Scientist: The target is carbon monoxide dehydrogenase subunit G from Micrococcaceae: MPVVEESVVIPRPPQEVFDLLSNFDNVAVYDSSVTSSEQVGEGPTKVGTRGRGTSKVMGRHFDWTVEVTEFDPPRRMVSRSVEGKLDFTLTFTLEPADGGTRVTQRIDAASGLGGIFGKLADPLVERAQGRTVRANLETLAEWMAEHPQP

The starting nanobody, numbered sequentially, is: DVQLVESGGGLVQPGGSLRLSCAYSGSLSDNFTMDWYRQAPGKERELVAGILAGARGEADSTNYADSVKGRFTISRDSAKNTVYLQMNSLKPEDTAVYYCNARPYFAYGSLDYWGQGTQVTVSS

Modelled complex:
Amino acid sequence: MPVVEESVVIPRPPQEVFDLLSNFDNVAVYDSSVTSSEQVGEGPTKVGTRGRGTSKVMGRHFDWTVEVTEFDPPRRMVSRSVEGKLDFTLTFTLEPADGGTRVTQRIDAASGLGGIFGKLADPLVERAQGRTVRANLETLAEWMAEHPQP
Amino acid sequence: DVQLVESGGGLVQPGGSLRLSCAYSGSLSDNFTMDWYRQAPGKERELVAGILAGARGEADSTNYADSVKGRFTISRDSAKNTVYLQMNSLKPEDTAVYYCNARPYFAYGSLDYWGQGTQVTVSS
Repeated sequence: MPVVEESVVIPRPPQEVFDLLSNFDNVAVYDSSVTSSEQVGEGPTKVGTRGRGTSKVMGRHFDWTVEVTEFDPPRRMVSRSVEGKLDFTLTFTLEPADGGTRVTQRIDAASGLGGIFGKLADPLVERAQGRTVRANLETLAEWMAEHPQP
Repeated sequence: DVQLVESGGGLVQPGGSLRLSCAYSGSLSDNFTMDWYRQAPGKERELVAGILAGARGEADSTNYADSVKGRFTISRDSAKNTVYLQMNSLKPEDTAVYYCNARPYFAYGSLDYWGQGTQVTVSS
């Protein structure tokens, strides 16, 4: 099963980074494929909270829904896909680092990534997905550098 | 939307060569793979070769099925929006319909686009 893991250091405190990442309204800030996203329902994020959104990839739109399965602010949040054809688990892990916070995004895809591919497709899938994840993390870091908290 | 058009198939003698082309149109992201698959009569579709376009300043990445390594070469011409499969030392077992597949990736998954296929027949 393909696993992708990428990291970036953001020069902000872990609590500030975690607050941004754990709010499902903010996914489009850093994920270039996401055109809209929101929390389902009201209240603070916790285990069982769902987020939903729409992505656009090569002219095709699709919807997704995820559900939080682990929530340990400001250190860790795990979400999994629900109610759709995608099957993935997404983990954010935040660690204090010199100069701020090291954010690691890990994605475990059970299906839908590289689909029916045997060994031939796996190296290309992991490389392609890793490039996308790293680009998203770099966008997050740039956005936070340009948008200081009051 | 994305469209894929294969060409270059035909009848060729064993030991011969053939070059397939896959022209694509529509909006493509920077982060996609192009693959060739083939399907022989009565068999399942199988992956033959794949190419991932290199990022700015990087070389393309390629992979091949063991059955075609050393005989087939996948390449692309980004200026023409075309991917090629150069098939050398063809054998009767290479006879199949060959399909082009484009697969764009996003963080959590990918999509598939397929052409209609082109027939390759290797026969005496």

Every structure here, and every verdict on whether binding rises, falls or holds, comes from computation rather than measurement.

What does alanine 53 to proline in the nanobody's CDR2 do?

Colleague: It gives a predicted gain and becomes the running best. Both residues hydrogen-bond through their backbone to the target's Arg131, so proline may help by stiffening the loop. Nearby, the binder's Tyr105 gains a backbone bond to target Thr132, though its Ala107 loses one to Gln129.

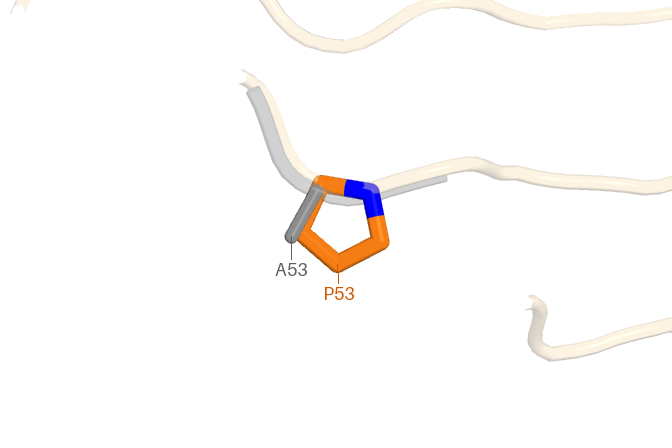
Alanine 53 to proline, with the old side chain gray and the new one orange; target residues, blue in the close-ups, are too distant to appear here. Only one of the repeated predictions is pictured each time, with dashes for its possible hydrogen bonds; the discussion ignores those that don't recur across predictions.

Scientist: With Pro53 kept, what about serine 29 to arginine in CDR1 and glycine 109 to isoleucine in CDR3?

Colleague: The modelled interface deteriorates sharply. Ser29 only grazes the target's Met58, and arginine finds no lasting partner. Position 109 stays marginal too, while the binder's Asn31 loses its bond to the target's Ala128 backbone. Replacing a flexible glycine might distort CDR3, but either substitution could be responsible.

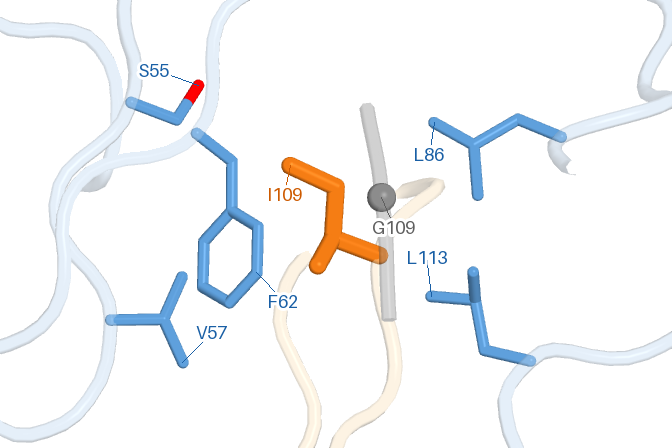
Glycine 109 to isoleucine, with target Ser55, Val57, Phe62, Leu86 and Leu113.

Scientist: And tyrosine 105 to phenylalanine in CDR3?

Colleague: That is a predicted loss. Either ring rests on Val125, Ala128 and Gln129 of a target helix, but the bond to Thr132 disappears. That bond comes from the binder's backbone, which suggests a shift in the loop rather than a direct need for the hydroxyl.

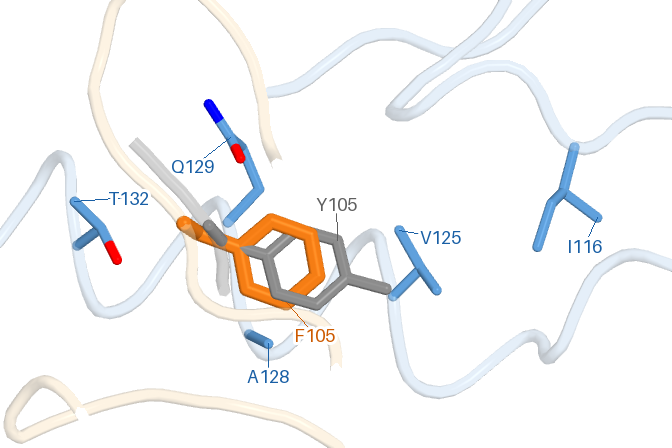
Tyrosine 105 to phenylalanine, with target Ile116, Val125, Ala128, Gln129 and Thr132.

Scientist: How does proline 53 to valine fare?

Colleague: The predicted loss is large. The backbone bond to target Arg131 survives, so the local contact doesn't explain it. Farther away, the binder's Asn63 loses its bond to target Asp122, and its Tyr108 leaves Val27 and Asp31. Proline's contribution is probably loop shape.

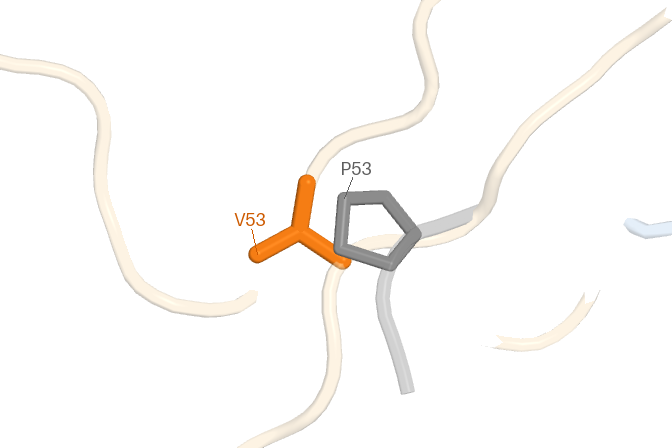
Proline 53 to valine, with no target residue near enough to draw.

Scientist: Suppose we combine asparagine 31 to proline in CDR1 with serine 110 to arginine in CDR3.

Colleague: A large predicted loss follows, and the mutant cannot be placed reliably on the target. In the running best, Asn31 hydrogen-bonds to the target's Arg131, Thr132 and Ala128 backbone, which proline's side chain cannot do. Ser110 lies against target Leu86 and Gly115, where arginine may not fit. Either could be to blame.

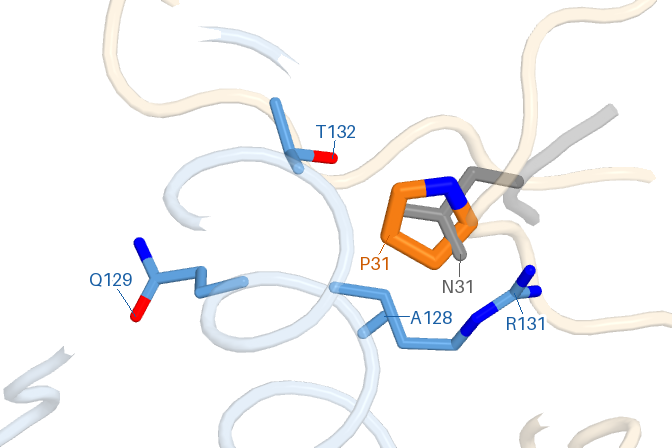
Asparagine 31 to proline, with target Ala128, Gln129, Arg131 and Thr132.

Scientist: What about glycine 50 to tryptophan in CDR2 with tyrosine 108 to valine in CDR3?

Colleague: The modelled interface deteriorates greatly, leaving no trustworthy binding arrangement. Tyr108 occupies a largely hydrophobic pocket including the target's Trp64, Phe88 and Leu90, which valine would probably underfill. Gly50 only brushes target Leu124, but tryptophan adds considerable bulk there, so the cause remains open.

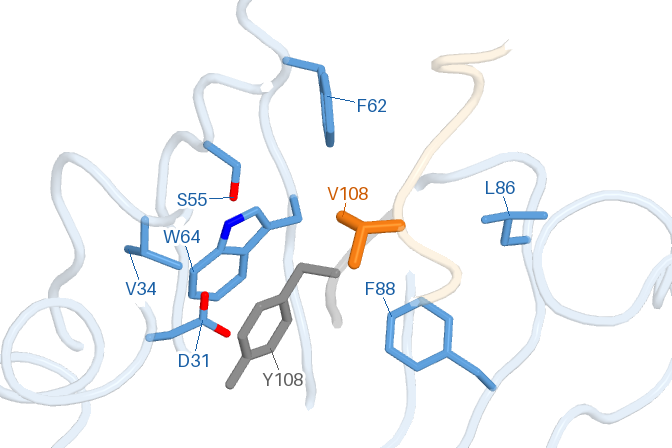
Tyrosine 108 to valine, laid onto the earlier design's pose, with target Asp31, Val34, Trp64, Leu86 and Phe88.

Scientist: Take leucine 28 to tyrosine in CDR1 and leucine 111 to glutamate in CDR3.

Colleague: Together they bring a large predicted loss. Tyr28 meets the target's Met58 just as leucine does. Glu111 forms a salt bridge with target Arg60 but gives up leucine's packing against Val57 and Arg60. An exposed ion pair may be poor payment for that nonpolar contact, although the pairing prevents a firm assignment.

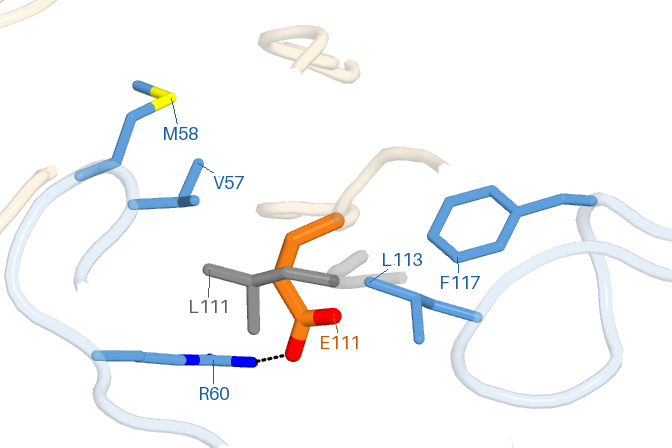
Leucine 111 to glutamate, with target Val57, Met58, Arg60, Leu113 and Phe117.

Scientist: And proline 104 to phenylalanine with leucine 111 to phenylalanine, both in CDR3?

Colleague: The modelled interface improves, making this the running best. Phe111 keeps leucine's contacts with target Val57 and Arg60 and adds Met58 and Phe62. Phe104 touches Met58 but drops proline's contact with Val57, and the binder's Val2, Leu28 and Phe32 leave Met58. The rings seem to take over this hydrophobic patch, though neither earns the credit alone.

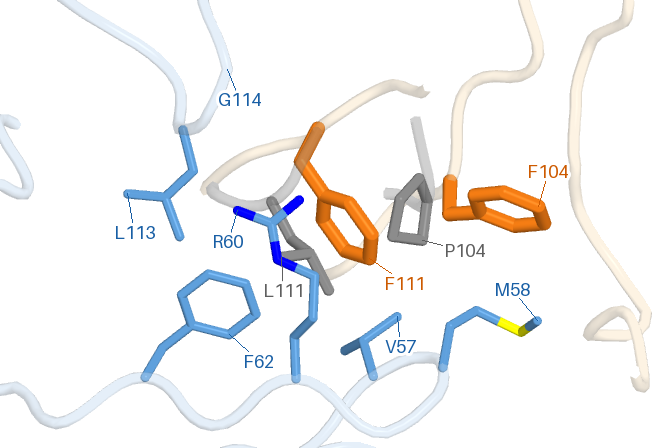
Proline 104 and leucine 111 to phenylalanine, with target Val57, Met58, Arg60 and Phe62.

Scientist: Building on both rings, what of aspartate 35 to arginine in CDR1 and tyrosine 105 to lysine?

Colleague: This mutant suffers a heavy predicted loss. Asp35 sits beside the target's Asp122, so reversing its charge looks attractive, yet arginine makes no salt bridge and only skims Val125. Lys105 retains target Val125 and Gln129 but loses Ala128, and a charged chain may suit that helix face less than a ring.

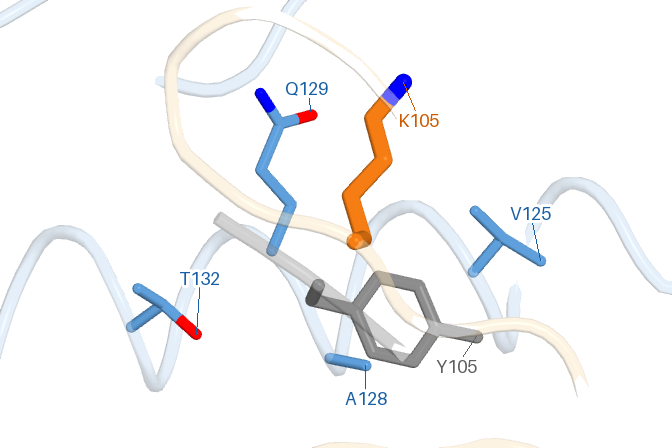
Tyrosine 105 to lysine, with target Val125, Ala128, Gln129 and Thr132.

Scientist: How about phenylalanine 104 to tyrosine with tyrosine 108 to tryptophan?

Colleague: The modelled interface deteriorates substantially. Tyr104 touches target Val57 as well as Met58. Trp108 keeps the pocket packing and adds target Phe62, but lacks the hydrogen bonds that Tyr108 now makes to the target's Ser55 and Trp64. Those lost bonds or the bulkier ring could matter, as could the new hydroxyl at 104.

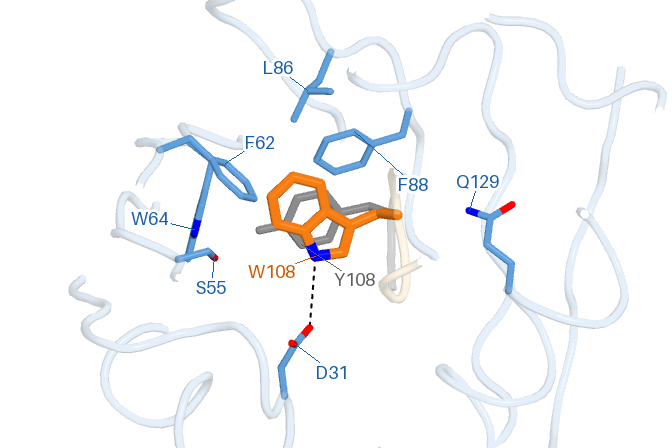
Tyrosine 108 to tryptophan, with target Ser55, Phe62, Trp64, Leu86 and Phe88.

Scientist: What happens with alanine 55 to serine in CDR2 plus tyrosine 105 to phenylalanine?

Colleague: There is a predicted gain, and both enter the running best. The local contacts don't explain it: binder position 55 still hardly reaches target Arg131, and ring 105 keeps the same helix partners. Elsewhere, the binder's Arg45 picks up target Ile116, and its Phe106 picks up Leu86. Phe105 alone was unfavorable earlier, but its surroundings have changed and the Thr132 bond is already absent, so we can't simply credit serine.

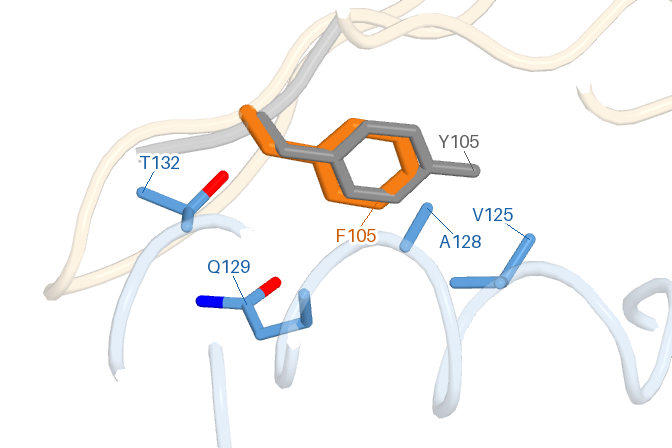
Tyrosine 105 to phenylalanine, with target Val125, Ala128, Gln129 and Thr132.

Scientist: From there, what does phenylalanine 111 to tryptophan do?

Colleague: It produces a predicted loss. Tryptophan keeps target Val57, Arg60 and Phe62 but trades Met58 for Leu113. The binder's Arg45 also leaves target Ile116, and its Phe106 leaves target Ser55, suggesting that the larger ring nudges its neighbors out of place.

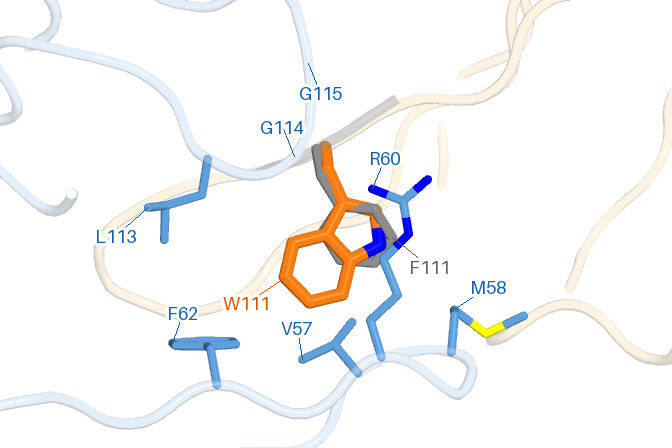
Phenylalanine 111 to tryptophan, with target Val57, Met58, Arg60, Phe62 and Leu113.

Scientist: And the binder's serine 55 to alanine with phenylalanine 111 to leucine?

Colleague: The modelled interface deteriorates. Position 55 remains peripheral, while Leu111 gains target Leu113 but loses Met58 and Phe62. The binder's Arg45 and Arg103 also let go of target Ile116. This fits phenylalanine being the best-sized residue tried at 111, though removing serine may contribute.

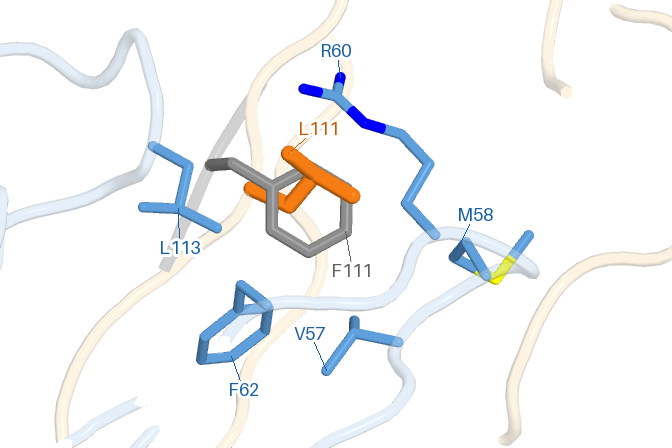
Phenylalanine 111 to leucine, with target Val57, Met58, Arg60, Phe62 and Leu113.

Scientist: What about asparagine 31 to valine?

Colleague: The result is a predicted loss. Valine still leans on target Arg131, but cannot replace asparagine's hydrogen bonds to Thr132 and the Ala128 backbone. Distant contacts with target Ile116 also fall away. With only one substitution involved, this suggests the amide helps seat the binder against the helix.

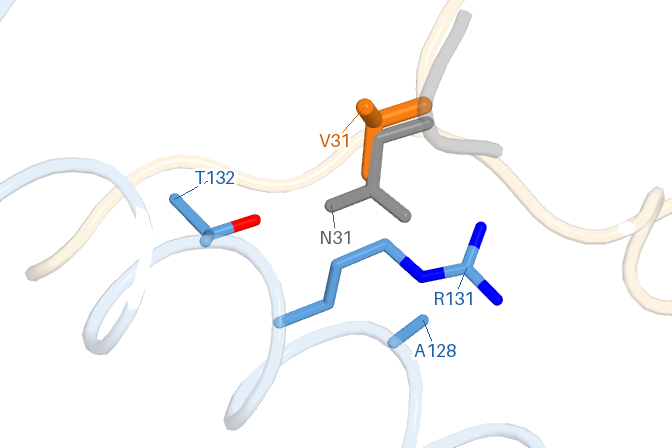
Asparagine 31 to valine, with target Ala128, Arg131 and Thr132.

Scientist: And aspartate 35 to leucine with leucine 52 to phenylalanine in CDR2?

Colleague: The predicted loss is severe, and no dependable complex emerges. Leu35 would remove the like-charge pairing with target Asp122, but put a nonpolar group beside that carboxylate. Leu52 nestles among the target's Leu124, Arg127, Ala128 and Arg131, where a ring might be too big. Their effects can't be separated.

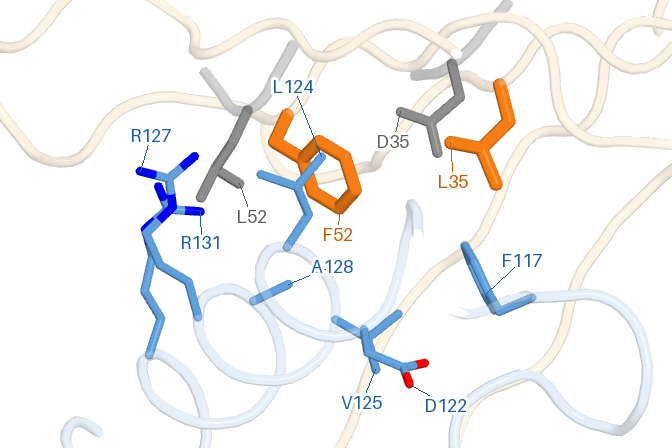
Leucine 52 to phenylalanine and aspartate 35 to leucine, with target Asp122, Leu124, Arg127, Ala128 and Arg131.

Scientist: Which design comes out best overall?

Colleague: The one carrying Pro53, Ser55, Phe104, Phe105 and Phe111, a large predicted gain over the start with a confidently modelled interface: DVQLVESGGGLVQPGGSLRLSCAYSGSLSDNFTMDWYRQAPGKERELVAGILPGSRGEADSTNYADSVKGRFTISRDSAKNTVYLQMNSLKPEDTAVYYCNARFFFAYGSFDYWGQGTQVTVSS

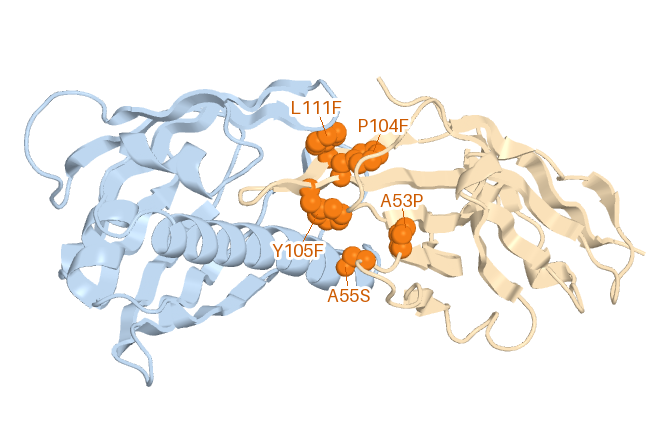
The final complex, with the target pale blue, the binder pale orange and side chains that differ from the start as orange spheres.

Scientist: So what does this target want from a binder?

Colleague: The predictions favor an aromatic CDR3. Phe104, Phe106 and Phe111 cover the target patch around Val57, Met58 and Phe62, and Tyr108 fills the pocket at Trp64, Phe88 and Leu90. Along the target helix from Leu124 to Thr132, they favor a ring at binder position 105, a hydrogen-bonding asparagine at 31 and proline shaping CDR2 at 53, with Leu52 retained. Framework residues add contacts with the target loop from Ile116 to Asp122.

They disfavor tryptophan at 111 and valine at 31 or 53. More tentatively, since these came in pairs, avoid charges at 105 and 111, resizing Tyr108, adding bulk at 50, 52, 109 or 110, and replacing Asp35 merely because it faces another acid.